Recognition of V-type ATP synthase subunit F by a minibinder

A tyrosine on an exposed strand near the N terminus marked this site on V-type ATP synthase subunit F from Eubacteriales. It offered both backbone for strand pairing and a ring for packing to a 90-residue minibinder. All structures and effects on binding described here came from computation, and none was measured.

Target sequence: MRYKIAAMGRPDEVFPFLQIGIDTFAPEGGNALSRQVAGLVKEGYALFFVSQDCLAKNPALLSSYDHHPSVTIVPIPGLVSEQSLGLERIQSMVEKALGQNIL

Starting binder: SIIIIMKIEFELKKGSRIEIIIKLLRNEDGDFELDVKAYFYENKDGKLKLKLRYEERVSYRDDDDDDEDDFRDDYRDIIADAIIELAKKL

Computed backbone of the complex, before any changes:
């Protein structure tokens, strides 16, 4: 079975995905984003790379698809600064683990 | 021995394709191994040619009975990470 991939964000955020041949989209604002994603799901898109800024402004999008059987929403990682993002990622995972263990 | 095999294909623009093969194995030492292979095939003039590959193998220590359930929860992230790694190579 073949699925389609969408990348949603500003041109600089989605450019690496565009280069490999992934369909890219400018995210619609506000409540229209959820309708945009739902429409793309009906067209056969199953994996969505979405900019972190867009997800921060629309947190319900992630929760709406958390348990969806076939659709996955993934934050676009820091493609602009991989070294800096990598360190923050490691620190965040350690801090989360310590907080869960203490609490 | 092989516990789970997953093969997933993504359709890309101009007839290009990503194929991802994920295997969960149990080795002779009782540890779990996760074998991830991702392939980008570029469509040039109607022919698919392997252009990029990403391969990773990770061993997990057997620390509880629900490792199969952990794989089911993690495989989506594994797929997404593999695609990101392919995109970085371009």

In the starting model, the binder's first strand paired with the target's Tyr3 and Gly21, while its helix lay over the target's Phe17, Phe49 and Val74. Each trial made replacements in the template, the best binder up to that point, and was compared with it.

Computationally, the binder carrying Phe10Val/Arg17Ala bound far less favorably than the template. On the binder's first strand, Phe10 had packed against the target's Tyr3, Ile5 and Leu47; on the second, Arg17 had touched the target's Arg2 despite their like charges. The variant could not be placed with confidence. Valine may have been too small for the hydrophobic patch, although the two replacements were not separated.

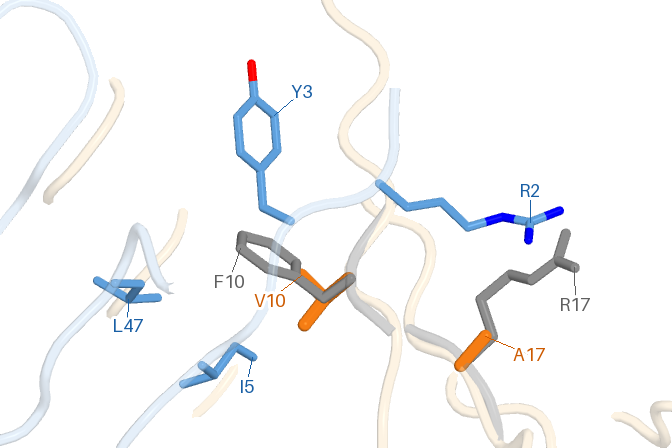
Phe10Val/Arg17Ala is overlaid on the template's pose near the target's Arg2, Tyr3, Ile5 and Leu47, with old side chains gray, new ones orange and target residues blue. Throughout, dashed lines are the polar contacts of just the one model drawn; the discussion ignores those that don't recur across predictions.

The Arg76Pro variant roughly kept its predicted affinity. From the binder's helix, Arg76 had hydrogen-bonded to the backbone of the target's His68 and packed against its Thr72. Proline retained only the packing, in a shifted pose, which suggested that the hydrogen bond was dispensable. The template was unchanged.

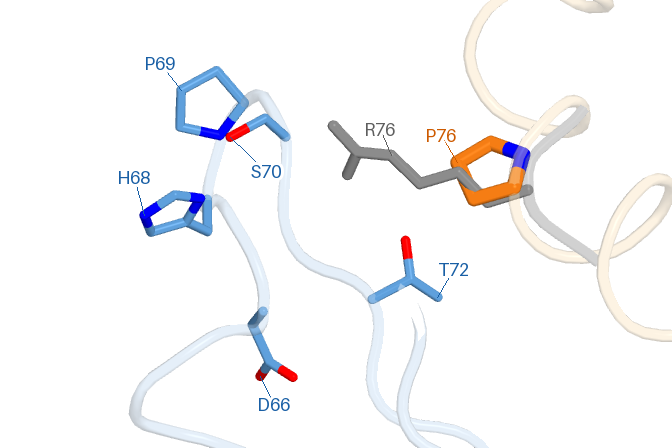
Arg76Pro is shown with the target's His68, Pro69 and Thr72.

Glu11His/Phe40Arg rendered the binder much less potent at binding the target in the model. The binder's Glu11 had paired through its backbone with the target's Tyr3, and Phe40, on the third strand, had rested on the target's Ile20. No reliable pose emerged. Losing an acid near the target's Arg2 or bringing a charge to hydrophobic Ile20 could each have contributed.

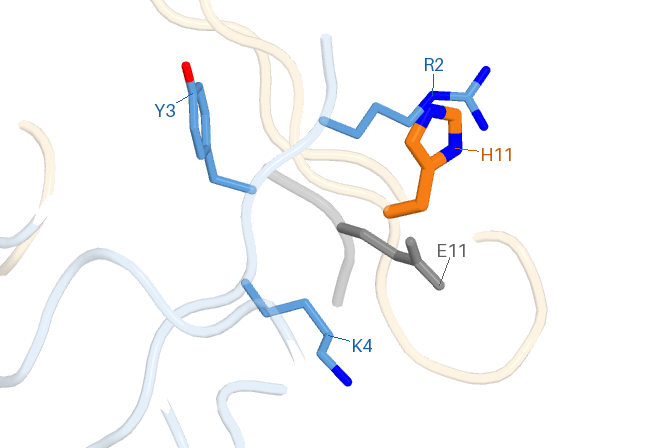
Glu11His is overlaid on the template's pose beside the target's Arg2, Tyr3 and Lys4.

With Leu86Tyr, predicted binding improved relative to the template. Leu86, on the binder's helix, had only grazed the target's Ile20, whereas the larger tyrosine packed against it. As the pose shifted, the binder's Glu9 gained a backbone hydrogen bond to the target's Met1, and Glu11 gained packing and a salt bridge with the target's Arg2. The binder's Phe40, Arg76 and Ile84 lost their packing on the target's Ile20, Thr72 and Pro77, respectively. Better cover of Ile20 and extended strand pairing apparently outweighed these losses, and the variant became the template.

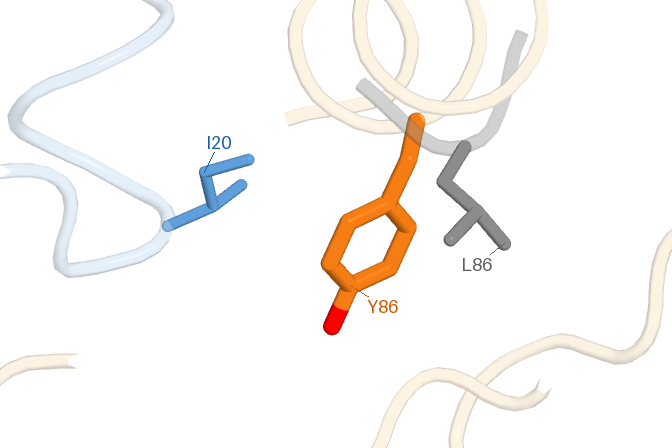
Leu86Tyr is shown against the target's Ile20, with the old binder overlaid on the new pose.

Following Glu9Lys/Arg72Leu, the modelled complex showed severely impaired binding. Lys9 preserved the binder's backbone pairing with the target's Met1 and Tyr3, but put a positive side chain against Arg2 where there had been a salt bridge. In the binder's helix, Arg72 had touched the target's Gln100 and Asn101 and hydrogen-bonded to the latter's backbone; leucine made no lasting contact. Charge repulsion was a plausible cause, though it was not isolated.

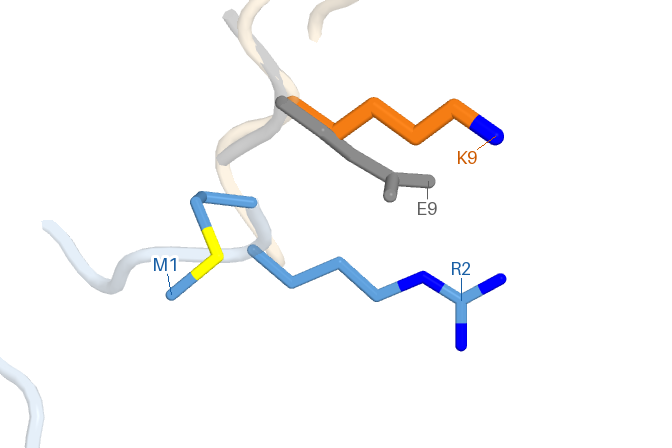
Glu9Lys is shown beside the target's Met1 and Arg2.

Benchmarked against the template, the Glu9Ile/Asp69Glu variant ranked higher for predicted binding. Ile9 kept the backbone pairing and traded the salt bridge for packing on the target's Arg2; its β-branched side chain also suits a strand. In the helix, Asp69 had merely brushed the target's residues 97 to 100, while Glu69 hydrogen-bonded to the target's His67. The binder's Ile84 regained the target's Pro77, while Glu11 stopped packing on Arg2 and the binder's Arg72 left Gln100 and Asn101. Neither those Arg72 contacts nor the salt bridge from position 9 seemed essential. Both replacements entered the template.

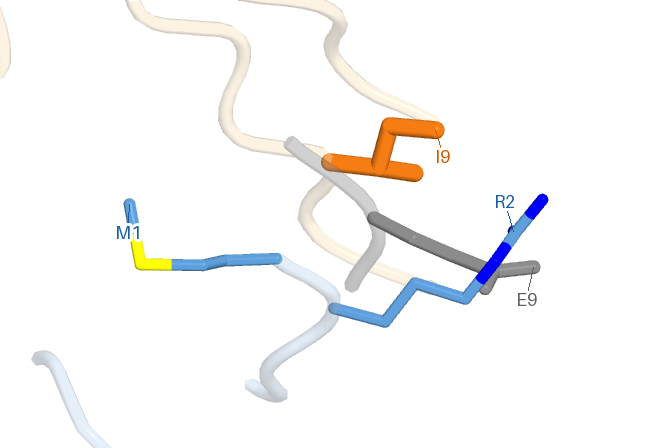
Glu9Ile is shown beside the target's Met1 and Arg2.

The binder carrying Glu11Ala/Tyr54Phe was computed to bind less favorably than the template. The pose shifted, and Ala11 still paired with the target's Tyr3 but could not form the salt bridge to Arg2. Position 54, on the binder's fourth strand, had no persistent target contact in either form, so the missing acid was the likelier cause.

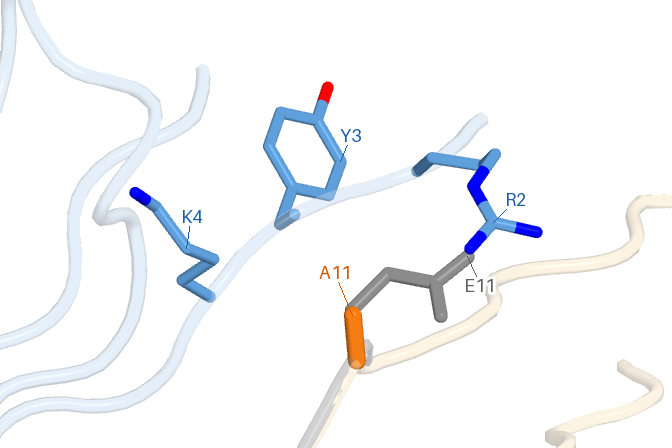
Glu11Ala is shown with the target's Arg2, Tyr3 and Lys4.

The Glu11Asp/Asp74Val variant kept about the same predicted affinity. In a shifted pose, the shorter Asp11 maintained both the salt bridge to the target's Arg2 and the pairing with Tyr3. Val74, in the binder's helix, gave up the aspartate's salt bridge to the target's Lys96 at no evident cost. Neither replacement was retained.

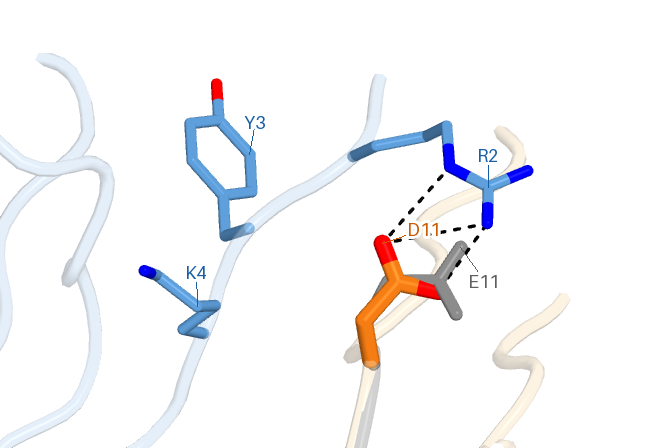
Glu11Asp is shown with the target's Arg2, Tyr3 and Lys4.

Glu69Ala/Leu90Met left the binder neither clearly more nor less potent in the calculation. Alanine removed the hydrogen bond to the target's His67. At the binder's C terminus, Met90 packed on the target's Ile20 as leucine had, and added a backbone hydrogen bond to Gln19. Either both changes mattered little or they cancelled, and the template stood.

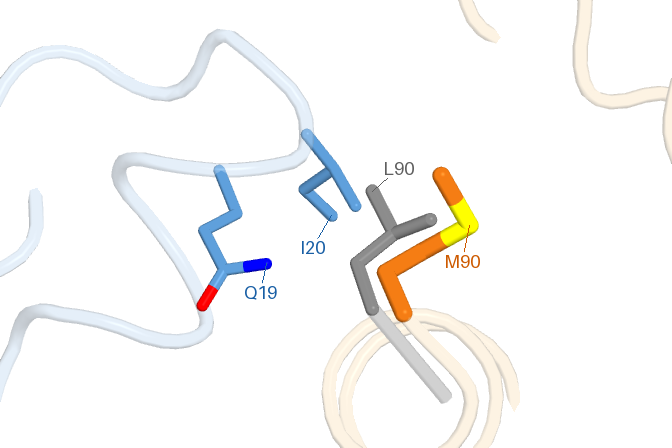
Leu90Met is shown beside the target's Gln19 and Ile20.

For Ile9Met/Ile83Tyr, predicted binding deteriorated sharply. The binder's Ile9 had lain against the target's Arg2 in the paired strand, and Ile83 had packed from the helix onto the target's Phe49. The variant had no dependable pose to inspect. A bulky tyrosine with a polar tip may have crowded this hydrophobic surface, but methionine could have shared the blame.

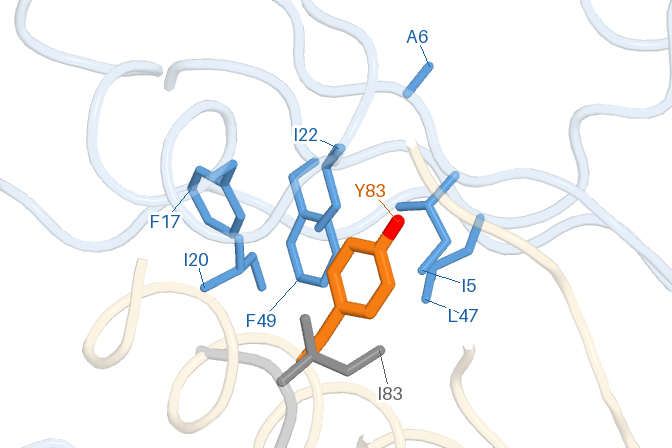
Ile83Tyr is overlaid on the template's pose among the target's Ile5, Phe17, Ile20, Ile22, Leu47 and Phe49.

After Ile9Phe/Lys13Arg, the complex showed impaired binding in the model. Both first-strand positions kept their partners on the target: Met1, Arg2 and Tyr3 for Phe9, and Gly21 and Asp23 for Arg13. The contacts did not explain the decline.

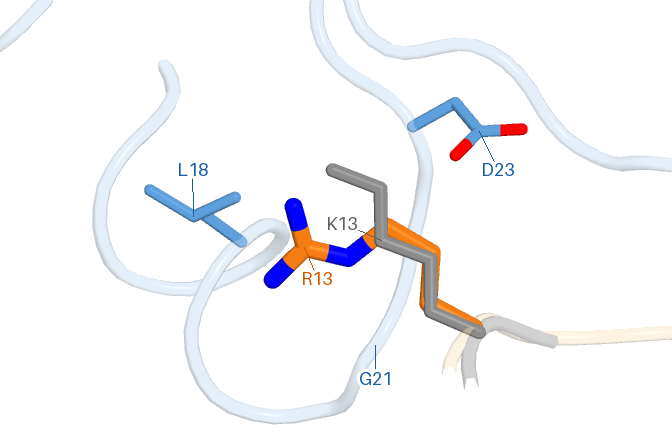
Lys13Arg is shown with the target's Leu18, Gly21 and Asp23.

Against the template, the Ile8Val/Glu56Tyr variant ranked lower for computed binding. Val8 still packed on the target's Tyr3. On the binder's fourth strand, Glu56 had hardly reached the target's Met93, whereas Tyr56 packed on the target's Arg89; the binder's Ile83 also gained the target's Phe17. The smaller valine may have covered Tyr3 less well, but the contacts left the cause unresolved.

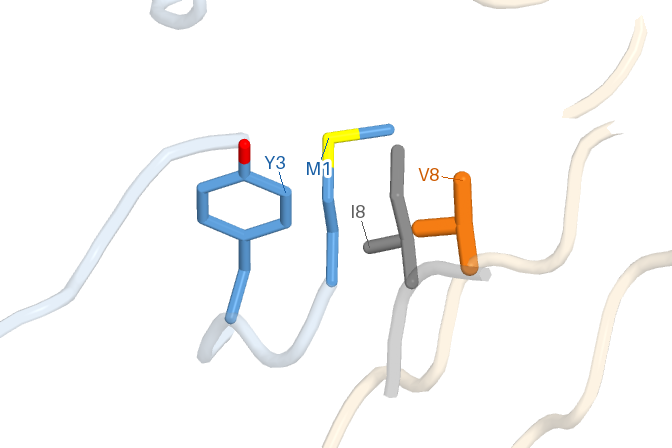
Ile8Val is shown beside the target's Met1 and Tyr3.

Computationally, the binder carrying Asp70Arg/Lys88Met bound more favorably than the template. Near the end of the binder's helix, Lys88 had by now only skimmed the target's Pro77. Met88 packed against the target's Pro16, Phe17 and Pro77, nonpolar rings well suited to a flexible, uncharged side chain. The pose shifted, and the binder's Leu90 left the target's Ile20. Position 70, also helical, had no lasting target contact before or after, making methionine the likelier contributor, though the change in charge could have helped. The pair was carried forward.

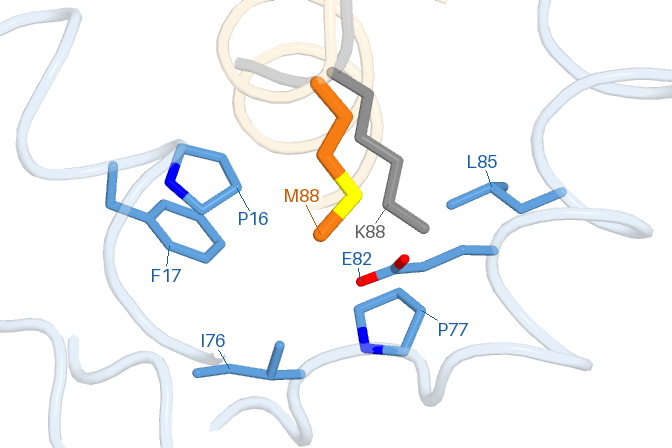
Lys88Met is shown near the target's Pro16, Phe17 and Pro77, with the old binder overlaid on the new pose.

The Glu11Asp/Asp73Glu variant essentially held its predicted affinity and was not adopted. Asp11 again preserved the interactions with the target's Arg2 and Tyr3, and neither acid at position 73 of the binder's helix steadily engaged the target.

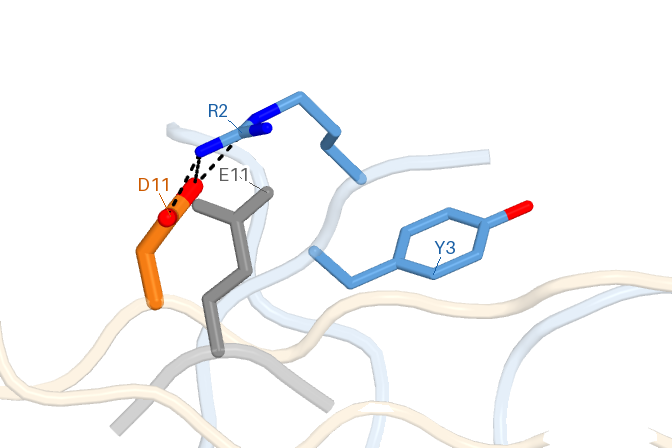
Glu11Asp is shown beside the target's Arg2 and Tyr3.

Phe10Val/Arg76Gln rendered the binder less potent at binding the target, by prediction. Val10 reached the target's Tyr3 and Ile5 but no longer Leu47. Arg76 had hydrogen-bonded to the target's Thr72, on which it also packed, and to the His68 and Pro69 backbone; Gln76 bonded to Tyr3 instead. The binder's Leu12 and Arg72 gained the target's Ile22 and Pro69, respectively, but Glu11 lost its pairing with Tyr3 and Ile84 lost the target's Phe17. As in the first trial, an underfilled patch at position 10 was a reasonable explanation.

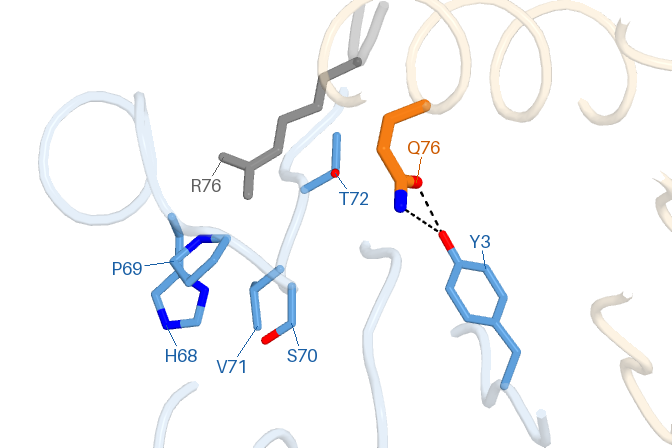
Arg76Gln is shown with the target's Tyr3, His68, Pro69 and Thr72.

With Leu12Met/Arg76Gln, predicted binding persisted almost unchanged, and the template remained. Met12 extended the first strand's packing from the target's Gly21 to Ile22. Gln76 lost the bonds to the target's loop backbone but kept its hydrogen bond and packing with Thr72, and the binder's Arg72 again met the target's Pro69. This tolerance of glutamine pointed to Phe10Val as the main liability in the preceding trial.

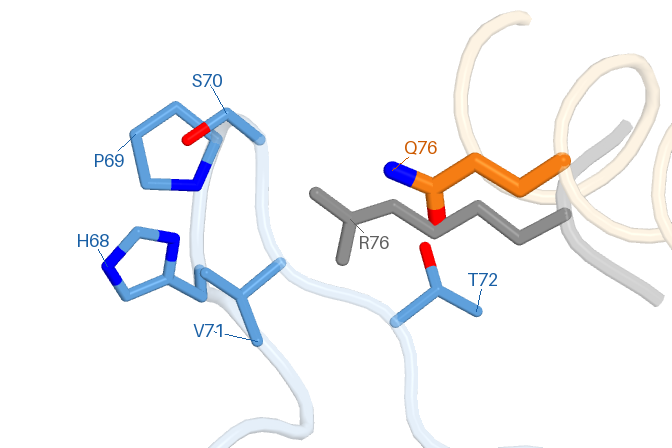
Arg76Gln is shown with the target's His68, Pro69 and Thr72.

Following Glu11Asp alone, the modelled complex showed practically unchanged binding, and glutamate was kept. The salt bridge to the target's Arg2 and the pairing with Tyr3 both survived, suggesting that charge mattered more here than length.

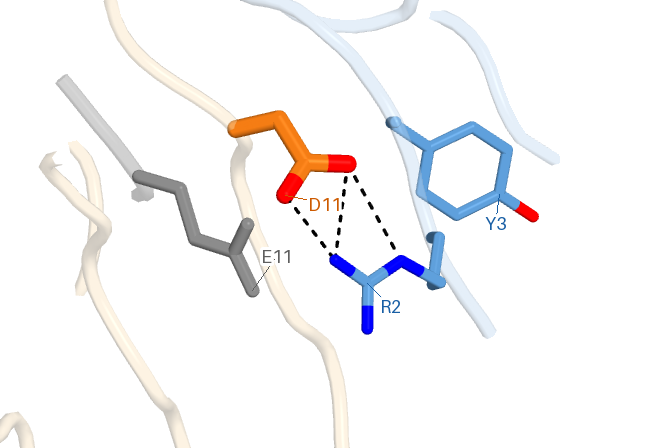
Glu11Asp is shown against the target's Arg2 and Tyr3.

The best design was therefore the one obtained with Asp70Arg/Lys88Met, which also carried Leu86Tyr and Glu9Ile/Asp69Glu. Its interface was modelled with confidence, and its predicted binding far exceeded that of the starting binder.

Final binder: SIIIIMKIIFELKKGSRIEIIIKLLRNEDGDFELDVKAYFYENKDGKLKLKLRYEERVSYRDDDDDDEERFRDDYRDIIADAIIEYAMKL

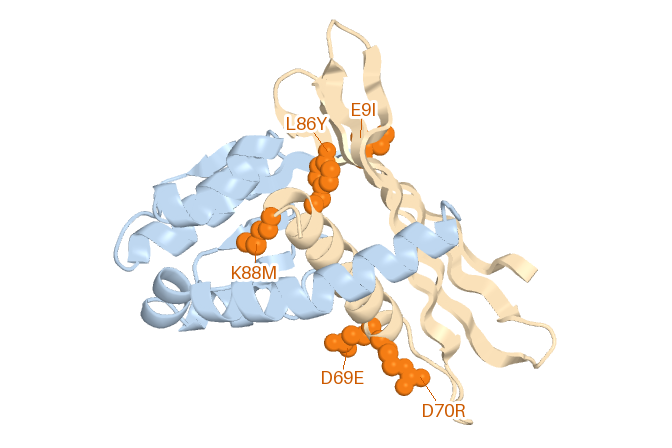
The final complex is shown with the target pale blue, the binder pale orange and the side chains that differ from the start as orange spheres.

For this target, the predictions favored a binder strand paired with Met1, Tyr3 and Gly21. Along that strand they favored isoleucine at positions 8 and 9, a large hydrophobic residue such as phenylalanine at 10 to span the target's Tyr3, Ile5 and Leu47, and either acid at 11 to meet Arg2. On the binder's helix they favored isoleucine at 83 and 84 over the target's Phe49, tyrosine at 86 against Ile20, and methionine at 88 against Pro16, Phe17 and Pro77. Polar contacts from binder positions 69, 74 and 76 appeared negotiable. The changes to avoid, all inferred from paired replacements, were a positive charge at 9, a small side chain at 10, loss of the acid at 11, and possibly arginine at 40 or tyrosine at 83.